Biochemist: The target is aldolase, with this sequence: MAGRPVAPRNRNKEPTVMSNGFDERKTAAEAKFRHDEEFKFKVTARRNKMLGLWAAGLMNIEGADAEAYAKQVVISDFDEPGDDDVLRKVLGDLQANGRSEGETDVRRQMDSLLDQAKADLMQE

The starting design is a 71-residue minibinder: SPELEFERFVALVEARYRELLRESRENPGVSSESLTRRFADHIRAEARDGDPAPRDFAERAIPHFRRRLAQ

Backbone model:
Amino acid sequence: MAGRPVAPRNRNKEPTVMSNGFDERKTAAEAKFRHDEEFKFKVTARRNKMLGLWAAGLMNIEGADAEAYAKQVVISDFDEPGDDDVLRKVLGDLQANGRSEGETDVRRQMDSLLDQAKADLMQE
Amino acid sequence: SPELEFERFVALVEARYRELLRESRENPGVSSESLTRRFADHIRAEARDGDPAPRDFAERAIPHFRRRLAQ
Repeated sequence: MAGRPVAPRNRNKEPTVMSNGFDERKTAAEAKFRHDEEFKFKVTARRNKMLGLWAAGLMNIEGADAEAYAKQVVISDFDEPGDDDVLRKVLGDLQANGRSEGETDVRRQMDSLLDQAKADLMQE
Repeated sequence: SPELEFERFVALVEARYRELLRESRENPGVSSESLTRRFADHIRAEARDGDPAPRDFAERAIPHFRRRLAQ
């Protein structure tokens, strides 16, 4: 009832031990992402690789070809700060391959994978 | 030595990519060819012999950097 996961900007404070432990890890990962440039680069690269593999799966690209596609997605983010180039590449490739995913679908996936990458790299 | 994990290598490449793009914008007299050569030399030197993943990534990043400078 009162044990909600961390909601936007951590206003959802719930005192259960497991809930507090999860919120504490997510809050630490978010702080590190903002203040640690090397961590930010690694998290973003891992997110982009996972996004590329996700999109490759939707396009029925497998094996070494999927890995190659994911590398192209990672490199597409190098041009400018922010996510616009990655978004345009992945969305455009999906549409060129007959997929119906829209900008909102790709952005939702990018957000989910960023949180996952933060959590994964905090456990190294 | 495995000091460079692949993801650390990717971060190094991104950092160098953006540094040289910034140099290009701040120093219009430096040629795109010179910047591309410096980028390529640096990241190839960081990619170890006998390890194909960093080498393959570097060789994909170099033409992307060249194209970006041409825009």

Where do they meet?

Structural biologist: The structures here are modeled, so every effect on binding is a prediction, not a measurement. The target offers a mostly helical hydrophobic patch, including F41, V74, I75 and F78, bordered by charges. On binder helix 1, V10, E14 and Y17 lie against target F78, E7 pairs with target R46, and R18 hydrogen-bonds to the target backbone. On helix 3, F57 covers part of the patch and D56 forms a salt bridge with target K71.

Biochemist: What does F57L+A61I do?

Structural biologist: Predicted binding is greatly reduced. Binder F57 originally touches target K71, V74, I75 and F78, while A61 grazes I75. The variant has no reliable pose, and this pair alone cannot show which change is responsible.

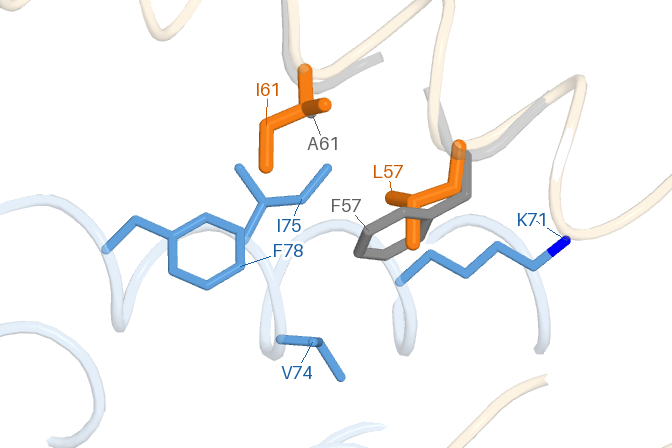
F57L+A61I near target K71, V74, I75 and F78, with old side chains gray, new ones orange and target residues blue. Only one of the repeated predictions is pictured each time, with dashes for its possible hydrogen bonds; the text follows the consensus of the predictions, so the two can differ.

Biochemist: And E14P+A15V?

Structural biologist: It reduces predicted binding. The binder shifts: P14 keeps target F41 but loses F78, V15 reaches target E37 and F41, and Y17 loses its hydrogen bond to target D79. Proline may distort helix 1.

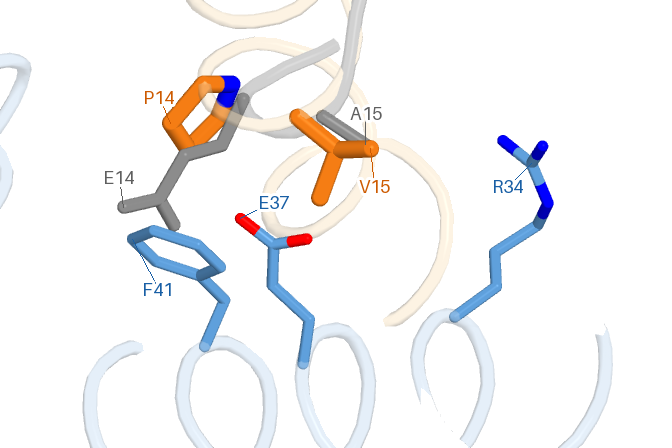
E14P+A15V near target R34, E37 and F41, with the old binder superimposed on the new pose.

Biochemist: What about F57V?

Structural biologist: Modeled binding is sharply reduced, with no dependable placement. Valine is short and favors helices poorly, so it may fail to replace the ring against target K71 and I75.

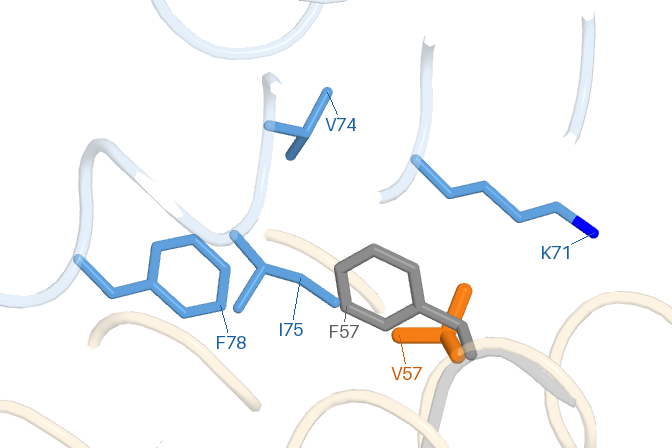
F57V near target K71, V74, I75 and F78, superimposed on the earlier pose.

Biochemist: How does R60W fare?

Structural biologist: Expected binding is greatly reduced. Binder R60 lies against target A68 and K71. Tryptophan removes a positive charge beside that lysine, but its rigid ring may not fit; the pose is too uncertain to tell.

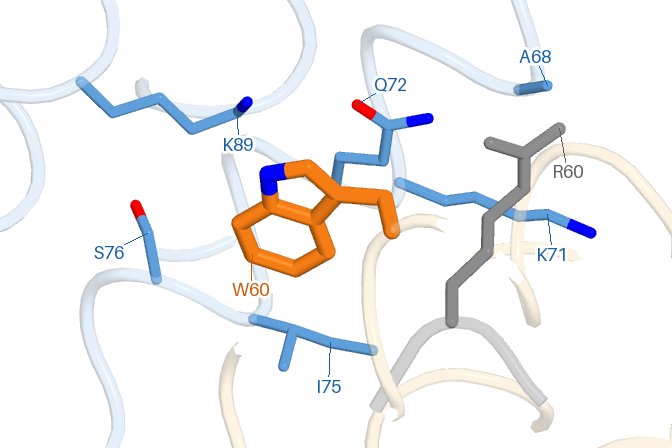
R60W near target A68, K71, Q72 and I75.

Biochemist: What happens with E14F+D56P?

Structural biologist: Predicted binding is much reduced, and no clear pose emerges. The variant replaces the glutamate beside target F41 and F78 and removes the aspartate that pairs with target K71. Losing that salt bridge or putting proline in helix 3 could contribute.

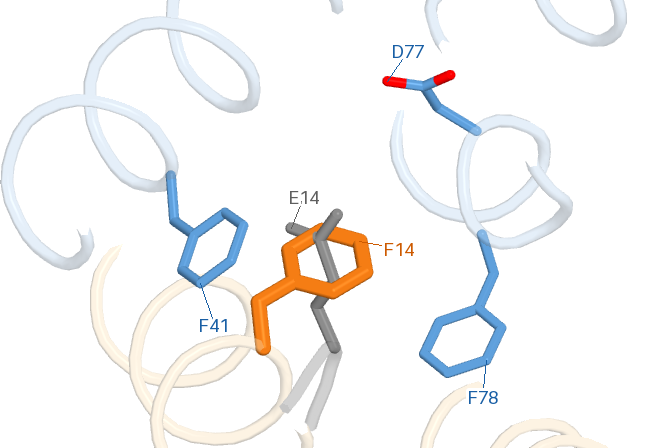
E14F near target F41, D77 and F78.

Biochemist: And R18P+D56N?

Structural biologist: This greatly reduces computed binding and leaves the placement unresolved. Proline cannot reproduce R18's hydrogen bonds to the backbone of target D77, F78 and E80, and neutral asparagine cannot form a salt bridge with target K71. Either loss might matter.

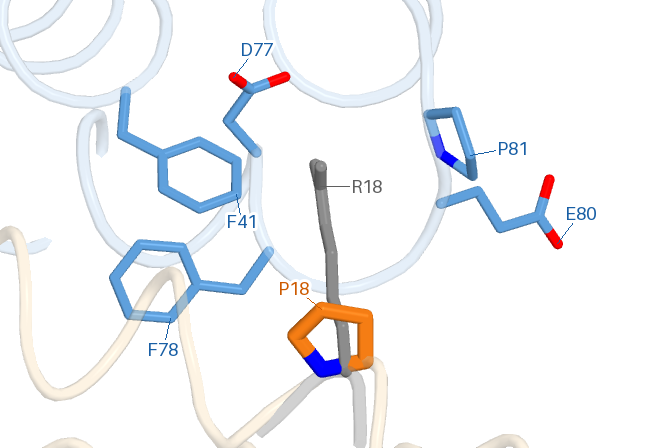
R18P near target D77, F78 and E80, superimposed on the earlier pose.

Biochemist: What does F57L do alone?

Structural biologist: Predicted binding is greatly improved, making this the current lead. Leucine keeps target K71 and I75 while giving up V74 and F78. Meanwhile, binder E3 gains a salt bridge with target R46, and binder E7 and R8 meet target A45 and K42, respectively. The smaller side chain may let helix 1 settle better. This also implicates A61I in the earlier pair.

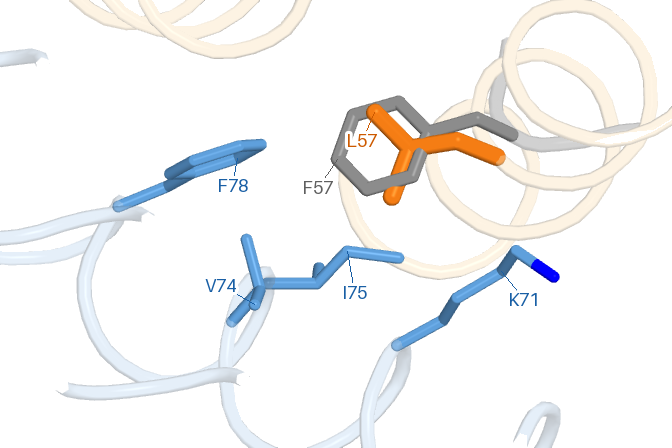
F57L near target K71, V74, I75 and F78.

Biochemist: From that lead, what about L57M+R68N?

Structural biologist: Modeled binding is strongly reduced. M57 adds contact with target V74, but N68 trades a salt bridge with target E80 for a hydrogen bond to D79. Binder E3 also loses target R46. The lost charge pairs may outweigh the added packing.

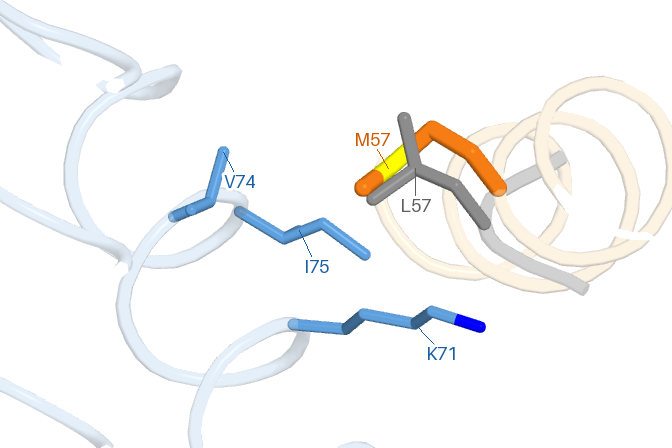
L57M near target K71, V74 and I75.

Biochemist: And F6R+E14D?

Structural biologist: Predicted binding is greatly reduced, without a trustworthy pose. Binder F6 rests against target K71, where arginine could be repelled. Aspartate at 14 keeps the negative charge near target D77 while offering less reach toward F78.

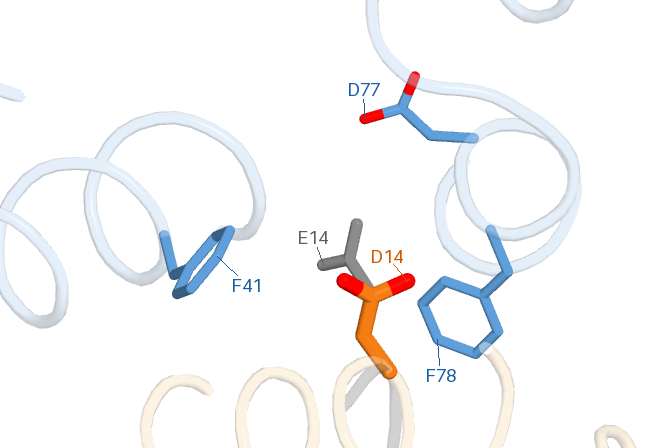
E14D near target F41, D77 and F78, superimposed on the earlier pose.

Biochemist: What comes of P54V+R60M?

Structural biologist: The pair improves predicted binding, and both changes join the current lead. Where R60 touches target A68 and K71, M60 lies along K71, Q72 and I75. A flexible, uncharged chain plausibly suits that surface. Position 54 has no consistent target contact before or after, though an indirect contribution remains possible.

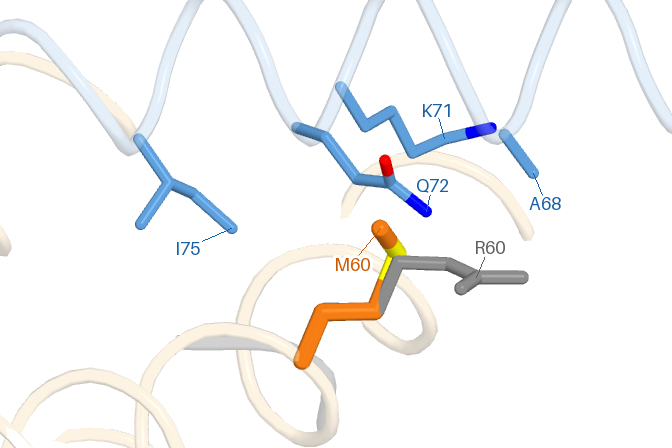
R60M near target A68, K71, Q72 and I75.

Biochemist: How about R18Y+A61F?

Structural biologist: Expected binding is reduced. F61 adds target F78 to alanine's contact with I75, but Y18 keeps only the backbone hydrogen bond to target F78, losing those to D77 and E80. Arginine's several hydrogen-bond donors probably suit this stretch better, although crowding at 61 could also contribute.

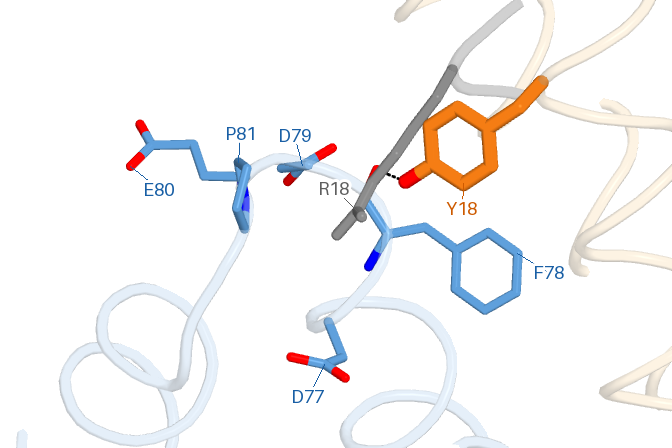
R18Y near target D77, F78, E80 and P81.

Biochemist: And E14F by itself?

Structural biologist: It reduces modeled binding. Phenylalanine keeps target F78, adds F41 and removes a like charge near D77, which all looks favorable. However, binder E7, R8 and Y17 lose contacts with target A45, E38 and D79, respectively, so the ring may compromise the wider fit.

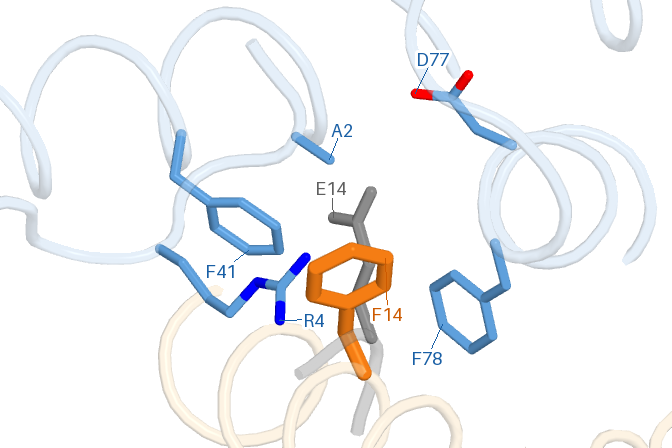
E14F near target F41, D77 and F78.

Biochemist: What does L4M+A11V do?

Structural biologist: Predicted binding is improved, and the current lead takes both changes. A11 touches only target F41, whereas V11 also reaches K42. M4 newly brushes target E124. Fuller packing may offset the loss of binder R8's salt bridge with target E38, but neither change is assessed alone.

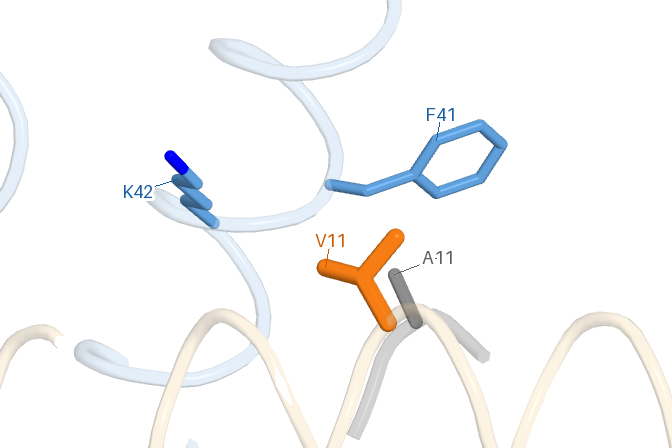
A11V near target F41 and K42.

Biochemist: What about L57V+A61K?

Structural biologist: Computed binding is greatly reduced. V57 keeps target I75 but loses K71, while K61 presses against target F78, which alanine only grazes. The binder shifts, and its E3 loses target R46. Both a shortened anchor and a charge on the hydrophobic patch are plausible causes.

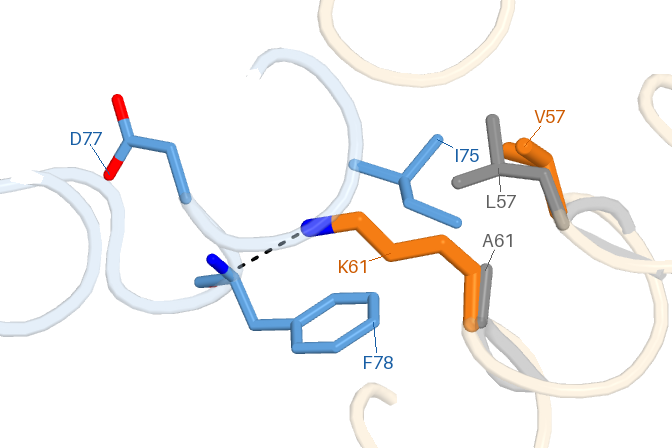
L57V+A61K near target I75, D77 and F78, with the old binder superimposed on the new pose.

Biochemist: And V10W+V13Y?

Structural biologist: These sharply reduce predicted binding, leaving no convincing pose. V10 nestles among target A45, V74 and F78, and V13 also meets F78. Large aromatic rings probably overfill that space.

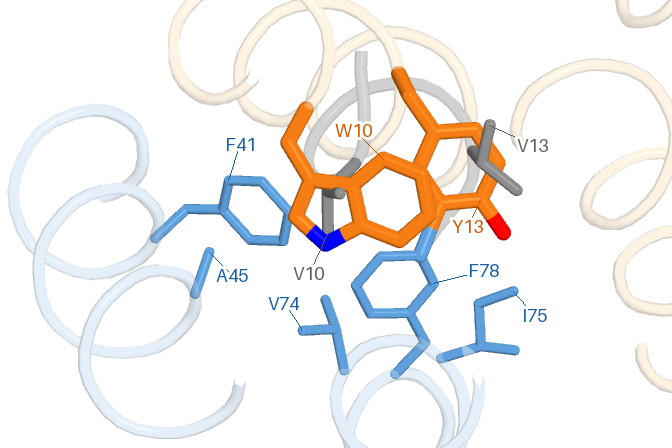
V10W+V13Y near target A45, V74 and F78.

Biochemist: How does R8K fare?

Structural biologist: Predicted binding is essentially unchanged, so the current lead keeps R8. Lysine retains the positive charge near target K42 and now touches it, while binder E3 loses target R46 and Y17 loses packing against target D79. These effects may roughly cancel.

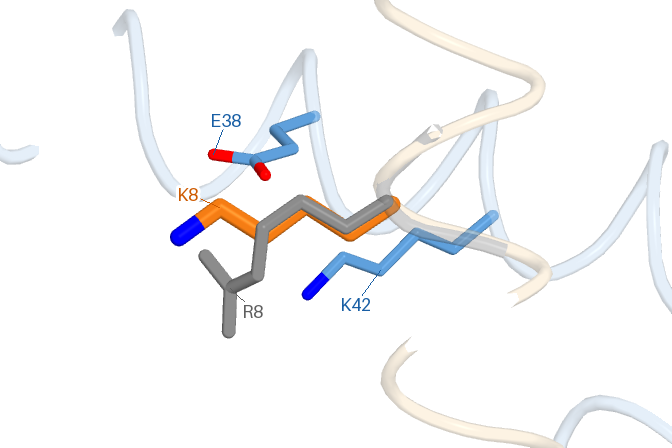
R8K near target E38 and K42.

Biochemist: What happens with V11A+L57A?

Structural biologist: Modeled binding is greatly reduced, and the binder has no reliable placement. V11 covers target F41 and K42, and L57 covers target K71 and I75, so both helices probably lose packing. Earlier leads tolerate A11, which casts more suspicion on L57A without isolating it.

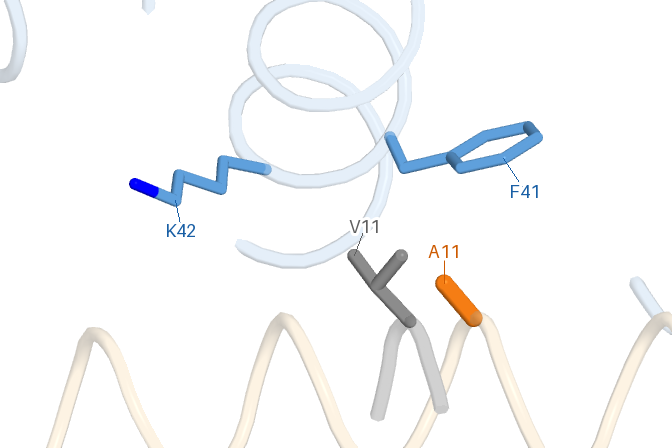
V11A near target F41 and K42.

Biochemist: And F6K+R68M?

Structural biologist: Expected binding is much reduced. K6 loses phenylalanine's contact with target K71, possibly through repulsion, and binder D56 also stops packing there. M68 still touches target D79 but offers it no opposite charge. Binder E3 switches from target R46 to K49.

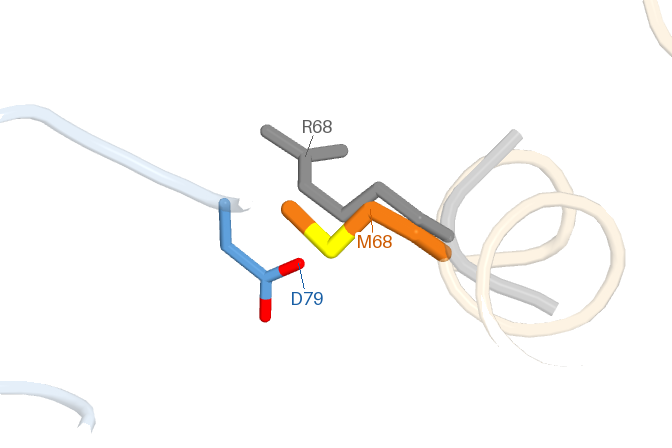
R68M near target D79.

Biochemist: Which design is best overall?

Structural biologist: The one carrying L4M+A11V+P54V+F57L+R60M. Its predicted binding is greatly improved over the start, and its interface is modeled with confidence. Its sequence is: SPEMEFERFVVLVEARYRELLRESRENPGVSSESLTRRFADHIRAEARDGDPAVRDLAEMAIPHFRRRLAQ

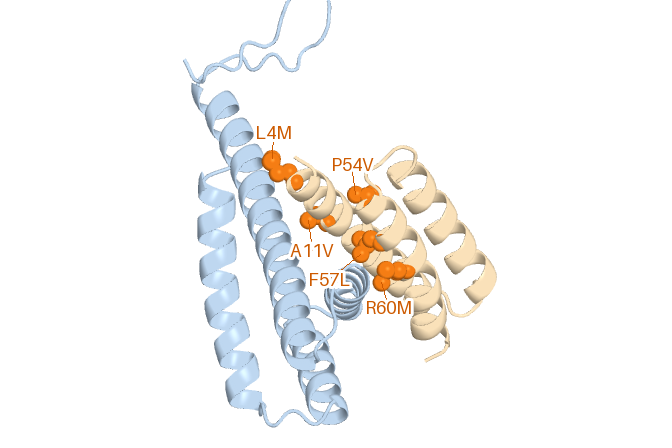
The whole final complex, with the target pale blue, the binder pale orange and side chains that differ from the start as orange spheres.

Biochemist: What does this target want from a binder?

Structural biologist: The predictions favor moderately sized hydrophobic side chains at the center. Binder valines 10, 11 and 13 cover the surface around target F41, A45 and F78, while L57 and M60 cover target K71 and I75. Leucine at 57 has the clearest support, because its gain appears as a single change.

Around that core, they favor keeping binder F6 and D56 against target K71, E3 and E7 near target R46, and E14 beside target F78. Binder R18 supplies backbone hydrogen bonds, and Y17, H64 and R68 surround target D79.

They disfavor valine at 57, tryptophan at 60 and phenylalanine at 14. Paired changes also caution, less directly, against helical prolines, positive charge at 6, and extra bulk at 10, 13 or 61. An added local contact is no guarantee of a better prediction, so judge each change by how both helices fit.